# Mutations in a minibinder against 4a-hydroxytetrahydrobiopterin dehydratase

The binder covers a surface made of a helix, an acidic loop and the strand that follows it on 4a-hydroxytetrahydrobiopterin dehydratase from Chloroflexota. It is a 78-residue minibinder that faces this surface with a four-stranded sheet. All structures and effects described here come from computation, not from experiment.

Target sequence, possibly one domain of the protein: MEELANQKCVACDRGAPKADDGLIHQFLQTSDDWDLVKEDDIPKLMRIYKFNNFKSALEFSNLIGDMAEEEGHHPLIITEWGKVTIKWWTHKIKNLHLNDLIAAAKTENLYINVSQ

Starting binder: SLEEELGISYEERRVELDDGTYSRFRFRDKNGNRFMVLIYLTDGRIVKIFFKAHAGAPYSAELILRLLQFAVEEVRAQ

Predicted complex (target, then binder):
Amino acid sequence: MEELANQKCVACDRGAPKADDGLIHQFLQTSDDWDLVKEDDIPKLMRIYKFNNFKSALEFSNLIGDMAEEEGHHPLIITEWGKVTIKWWTHKIKNLHLNDLIAAAKTENLYINVSQ
Amino acid sequence: SLEEELGISYEERRVELDDGTYSRFRFRDKNGNRFMVLIYLTDGRIVKIFFKAHAGAPYSAELILRLLQFAVEEVRAQ
Repeated sequence: MEELANQKCVACDRGAPKADDGLIHQFLQTSDDWDLVKEDDIPKLMRIYKFNNFKSALEFSNLIGDMAEEEGHHPLIITEWGKVTIKWWTHKIKNLHLNDLIAAAKTENLYINVSQ
Repeated sequence: SLEEELGISYEERRVELDDGTYSRFRFRDKNGNRFMVLIYLTDGRIVKIFFKAHAGAPYSAELILRLLQFAVEEVRAQ
């Protein structure tokens, strides 16, 4: 988790390889609150974050948005009262890429920082 | 059942990818302790099993074996 969060997302084209299975295993082993899900045959990393109100949920969503702009890689963000759903996947390959693991780890670090 | 026998509830999430299948079991006991078993299958065969007790959760070798056996049986029943 921490090693991934320290990496930078890289440019990804349609020929880029999917995420290494060993890294997916390591991520799932170390992040109990993240799910591997499949929607329309596309594997995605998903987590739901809980908050006490809409303002805190929106503030967290904006932090994720700022990080996504810096990395050049963008998630689906669903913001509701007290709840933010985040999904990471790579559109160009319709699959998981190393960038998605990196971005999920960075998302987790942002949450840890705002929850303390 | 695990609930009747040990007071442990569980959730399984299974996802099939091109290269294999992941099945993750999240277990929770009556005290809120959390455990996880992660199983990776290729061609219907189990190739990796991982167990984790969430921070501070107490466990014994007997508990580990019981949860592993349960998860393996659930995966093979499908």

On the target, the helix presents D21, I24, H25, L28, Q29 and T30, the loop runs from S31 to W34, and the strand continues from D35 to K38, with P43 nearby. Each mutant is made from the best design so far and compared with it.

## Y22L+K52R

Binder Y22, on the second strand, rests against target L28 and L36, while K52, on the fourth, only grazes target Q29 and T30. In silico, Y22L+K52R should raise affinity for the target, and both mutations are carried forward.

L22 makes less contact than the tyrosine. R52, however, hydrogen-bonds to the backbone of target Q29 and T30, lies against T30 and D32, and forms a salt bridge with D32. Its guanidinium group plausibly suits the exposed carbonyls at the helix end, although the two mutations are not tested separately.

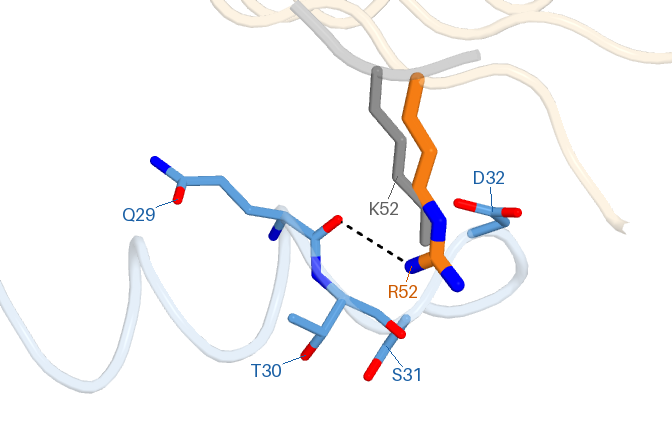
K52R beside target Q29, T30, S31 and D32, with the old side chain in gray, the new one in orange and target residues in blue. Only one of the repeated predictions is pictured each time, with dashes for its possible hydrogen bonds; only those that persist from model to model count as bonds in the text.

## R26I

Binder R26, on the second strand, hydrogen-bonds to the backbone of target D32 and W34 and pairs with the charge of D35. The R26I variant, modelled with the target, appears to be a weaker binder and is set aside.

No reliable binding mode emerges. An isoleucine side chain offers neither hydrogen bonds nor charge, which probably leaves the acidic loop without an important partner.

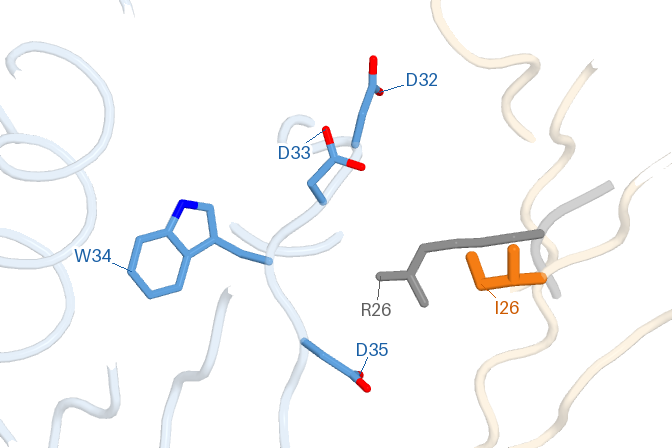
R26I with target D32, D33, W34 and D35.

## R34N

Binder R34, on the third strand, forms a salt bridge with target D33. R34N is of note because it is predicted to impair binding, so the arginine stays.

N34 finds no lasting contact. Binder R24 also loses its hydrogen bond to the backbone of target D32, and R52 its bonds to Q29 and T30. The short, neutral amide cannot replace the salt bridge, whose loss seems to loosen the neighbouring contacts.

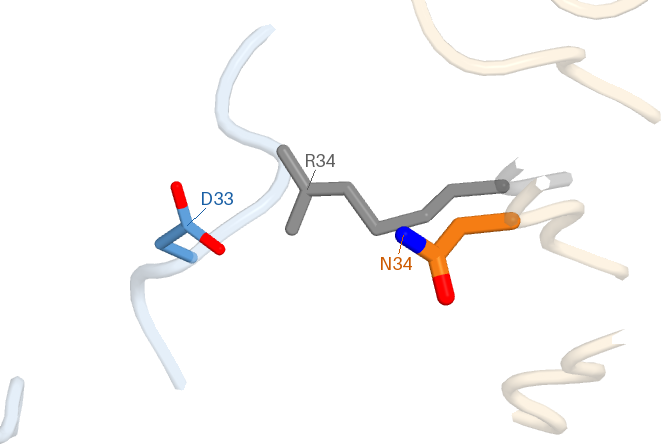
R34N with target D33.

## G20W

Binder G20, in the loop between the first two strands, has no consistent contact with the target. With G20W in place, the binder is predicted to bind much more tightly, and this mutant becomes the best design so far.

W20 hydrogen-bonds to target D21 and packs against D21, I24, H25 and L36. The indole likely covers a partly hydrophobic patch between helix and strand that glycine leaves open. This apparently outweighs the loss of packing between binder R52 and target D32.

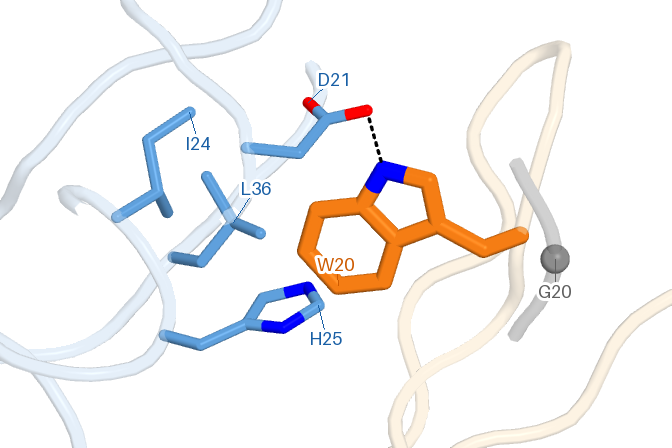
G20W with target D21, I24, H25 and L36.

## W20H+R52Y

Binder W20 occupies the patch between target D21, I24, H25 and L36, and R52 forms a salt bridge with target D32. Predicted binding under W20H+R52Y is severely impaired, and neither mutation is kept.

The mutant cannot be placed on the target with confidence. Histidine offers less hydrophobic surface than tryptophan, and tyrosine lacks the positive charge of arginine. Either change could contribute to the loss.

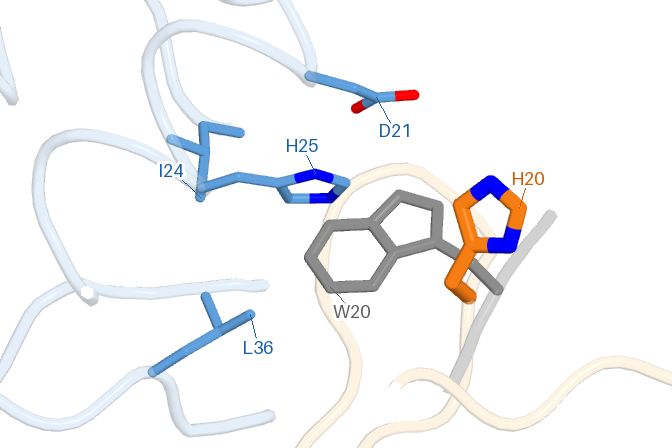
W20H, laid onto the earlier design's pose, with target D21, I24, H25 and L36.

## V15F+K48E

Binder V15, on the first strand, packs against target L36 and V37, while K48, on the fourth, just brushes target H25 and Q29. In silico, V15F+K48E should lower affinity sharply, and the pair is dropped.

F15 contacts target D35 and L36, and E48 only grazes Q29. Binder R24 loses its packing and backbone hydrogen bond with target L28, while Y40 gains a bond to the backbone of H25. The bulky ring may shift the sheet, or the charge reversal may be unfavourable near an acidic surface; the mutant does not distinguish these explanations.

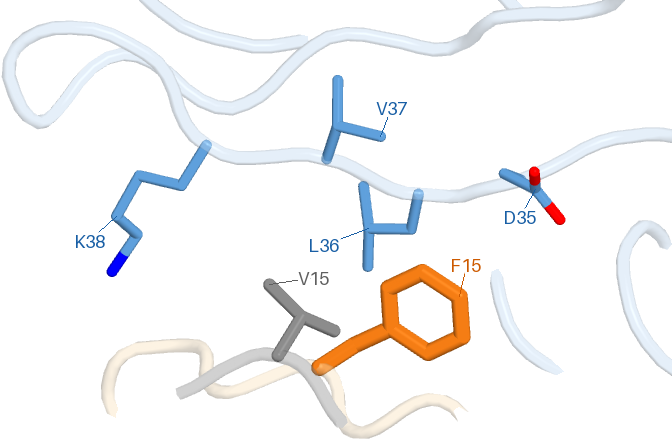
V15F with target D35, L36, V37 and K38.

## D18E

Binder D18 lies in the same loop as W20 and makes no stable target contact. Modelled in the complex, the D18E variant seems no different as a binder and is not retained.

E18 also stays clear of the target, so lengthening the acid probably matters little. Binder R24 stops packing against target L28, at no evident cost.

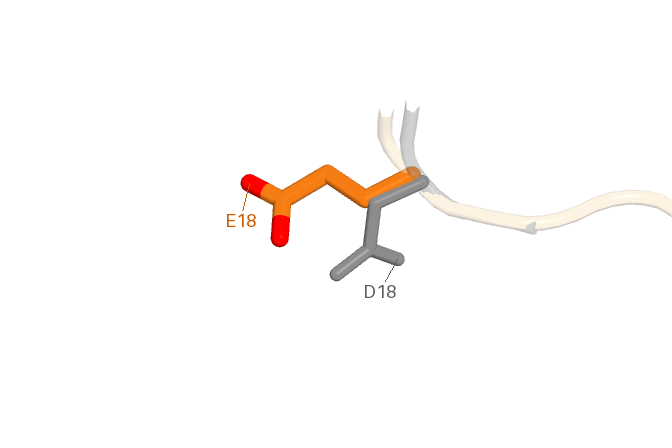
D18E, with no target residue close enough to be drawn.

## E16W

Binder E16, on the first strand, makes a backbone hydrogen bond to target K38. E16W is of note because it is expected to impair binding, and the glutamate remains.

W16 keeps the same bond and adds nothing, so the contacts do not explain the decline. In contrast to W20, this tryptophan finds no target surface to cover.

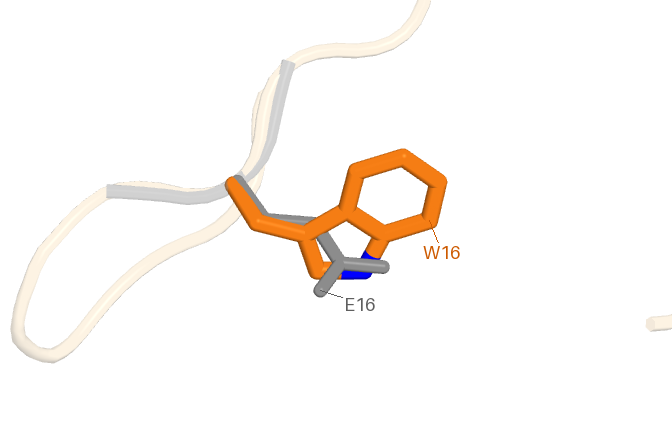
E16W, with no target residue near enough to be shown.

## R52P

Binder R52 reaches from the fourth strand to form a salt bridge with target D32. With R52P in place, the binder is expected to bind far more loosely, so R52 is retained.

The model yields no dependable complex. Proline removes the charge, but the starting lysine supports a complex without this salt bridge. Proline also lacks a backbone NH and fits poorly in strands, so distortion of the sheet is a likely additional cause.

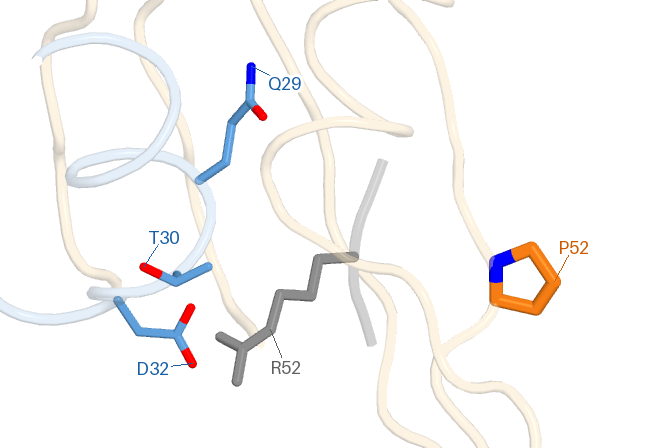
R52P, laid onto the earlier design's pose, with target Q29, T30 and D32.

## L38I+F50Y

Binder L38, on the third strand, sits against target L28 and Q29, and F50, on the fourth, against Q29. Predicted binding under L38I+F50Y is essentially preserved, and the best design so far is unchanged.

I38 and Y50 touch the same residues as their predecessors. This face of the target helix appears to accept similar aliphatic and aromatic side chains, and the added hydroxyl finds no hydrogen-bond partner on the target.

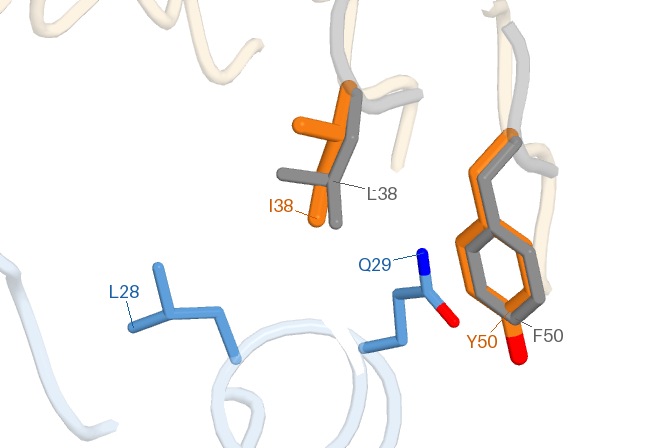
L38I+F50Y with target L28 and Q29.

## W20S

Binder W20 hydrogen-bonds to target D21 and covers D21, I24, H25 and L36. In silico, W20S should lower affinity, and the tryptophan is kept.

S20 preserves the hydrogen bond but none of the packing. New contacts of binder R13 with target V37 and of V15 with target K38 do not compensate. This suggests that much of the value of W20 lies in the surface its ring buries.

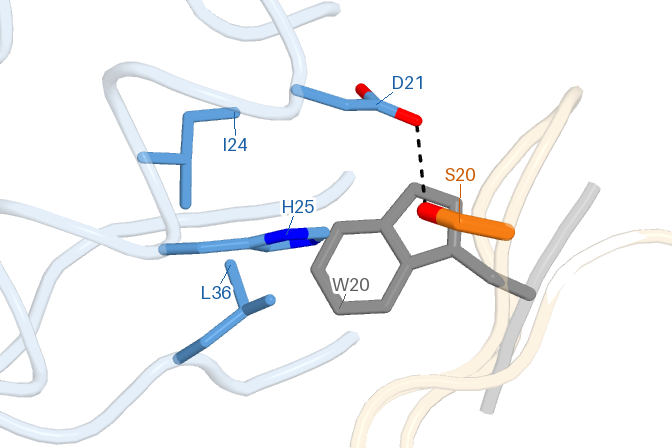
W20S with target D21, I24, H25 and L36.

## L17I

Binder L17, in the loop after the first strand, packs against target L36 and P43. The modelled L17I variant appears to bind about equally well and is not taken forward.

I17 keeps both contacts, suggesting that either isomer suits this hydrophobic spot. Binder D18 gains a salt bridge with target K18 but also approaches the like-charged D21, and these effects may cancel.

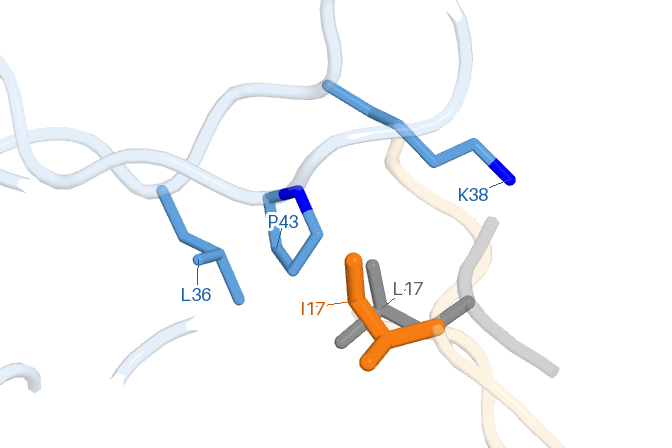
L17I with target L36, K38 and P43.

## D19L+R24E

Binder D19, a loop residue, pairs with target K18 and lies near target D21. R24, on the second strand, hydrogen-bonds to the backbone of target L28 and W34, packs against L28 and forms a salt bridge with D35. D19L+R24E is of note because it is predicted to impair binding severely, and it is discarded.

No trustworthy arrangement of the complex is found. A glutamate at position 24 would face backbone carbonyls and target D35, making repulsion a plausible cause. D19L also removes a salt bridge and may share responsibility.

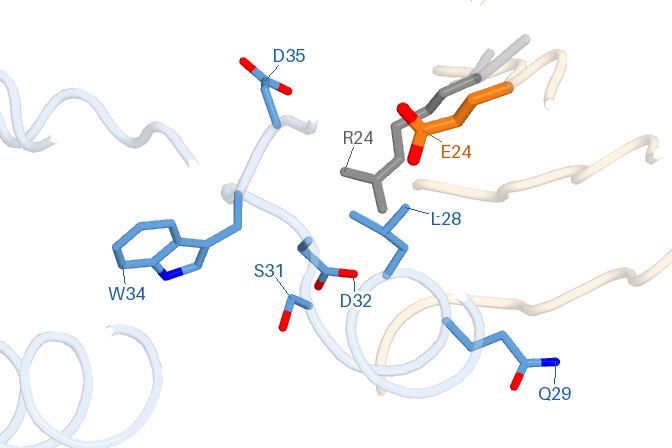
R24E with target L28, Q29, S31, D32, W34 and D35.

## R24K+F50H

Binder R24 engages target L28, W34 and D35, while F50 lies against target Q29. With R24K+F50H in place, the binder is predicted to bind much as before, and the pair is not adopted.

K24 keeps the D35 salt bridge and the W34 backbone bond, but exchanges the L28 contacts for a bond to the backbone of D32. H50 still rests on Q29, and binder R13 gains contact with target V37. A positive charge and a ring appear sufficient at these positions, although opposing effects could be hidden.

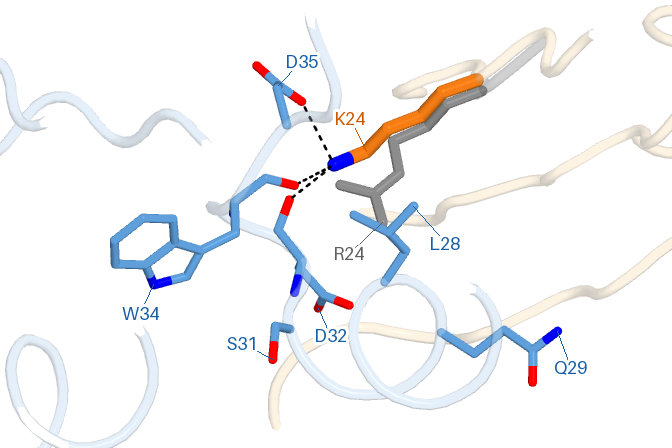
R24K with target L28, Q29, S31, D32, W34 and D35.

## R24K+Q69E

Binder R24 again starts in contact with target L28, W34 and D35, whereas Q69, on the binder's second helix, has no persistent target contact. Predicted binding under R24K+Q69E is improved, and both mutations are carried forward.

K24 bonds to the backbone of target D32 and W34 and pairs with D35, and binder R13 again reaches target V37. E69 makes no steady contact. Because R24K+F50H shows the same rearrangement without a gain, the contacts do not explain the improvement, and neither mutation can be credited alone.

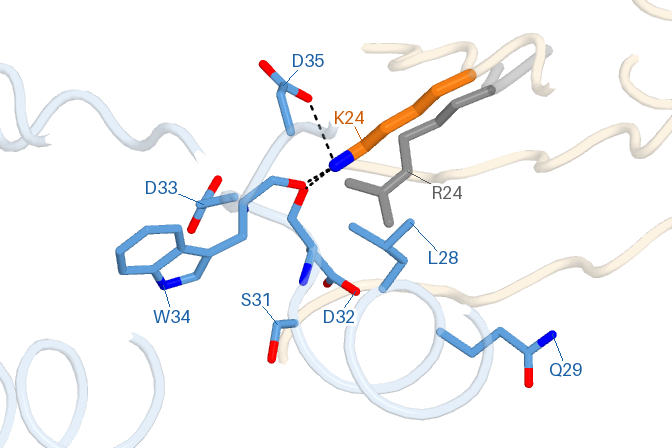
R24K with target L28, Q29, S31, D32, D33, W34 and D35.

## L17I in the K24 and E69 background

Binder L17 still packs against target L36 and P43. In silico, L17I should not appreciably alter affinity in this background, and the leucine stays.

I17 holds the same contacts, and binder D18 again pairs with target K18 while nearing D21. Binder W20 loses contact with target I24, a change that seems to be tolerated.

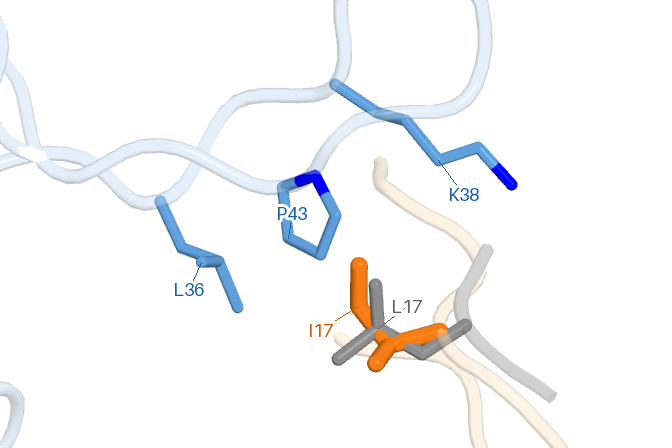
L17I with target L36, K38 and P43.

## What this target wants from a binder

The best design overall carries G20W+Y22L+R24K+K52R+Q69E. Its interface is modelled with confidence, and its predicted binding is far better than that of the starting design.

Final binder: SLEEELGISYEERRVELDDWTLSKFRFRDKNGNRFMVLIYLTDGRIVKIFFRAHAGAPYSAELILRLLEFAVEEVRAQ

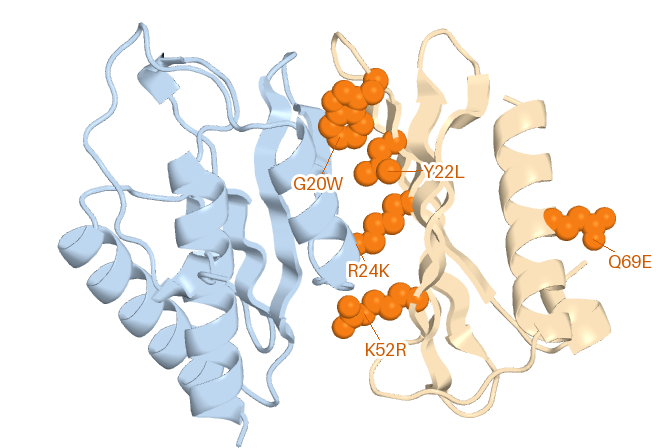
The final complex, with the target in pale blue, the binder in pale orange and the side chains that differ from the start as orange spheres.

The predictions favor a large aromatic side chain at binder position 20, where tryptophan covers target D21, I24, H25 and L36. A hydrogen bond alone does not replace it. They also favor positive charges along the target's acidic stretch: binder R13, K24 and R26 pair with D35, R34 with D33, and R52 with D32. Those at positions 24, 26 and 52 also bond to the target backbone, and position 24 accommodates either lysine or arginine.

Around these anchors, the models favor medium-sized hydrophobic residues at binder positions 15, 17 and 22 against target L36, and at 38 against the target helix. Position 50 accepts several rings against target Q29.

The predictions disfavor removing the positive charge at binder position 26 or 34, shrinking W20, and placing proline at 52 or tryptophan at 16. Acidic residues at 24 and 48 and phenylalanine at 15 also warrant caution, although each is tested only alongside another mutation.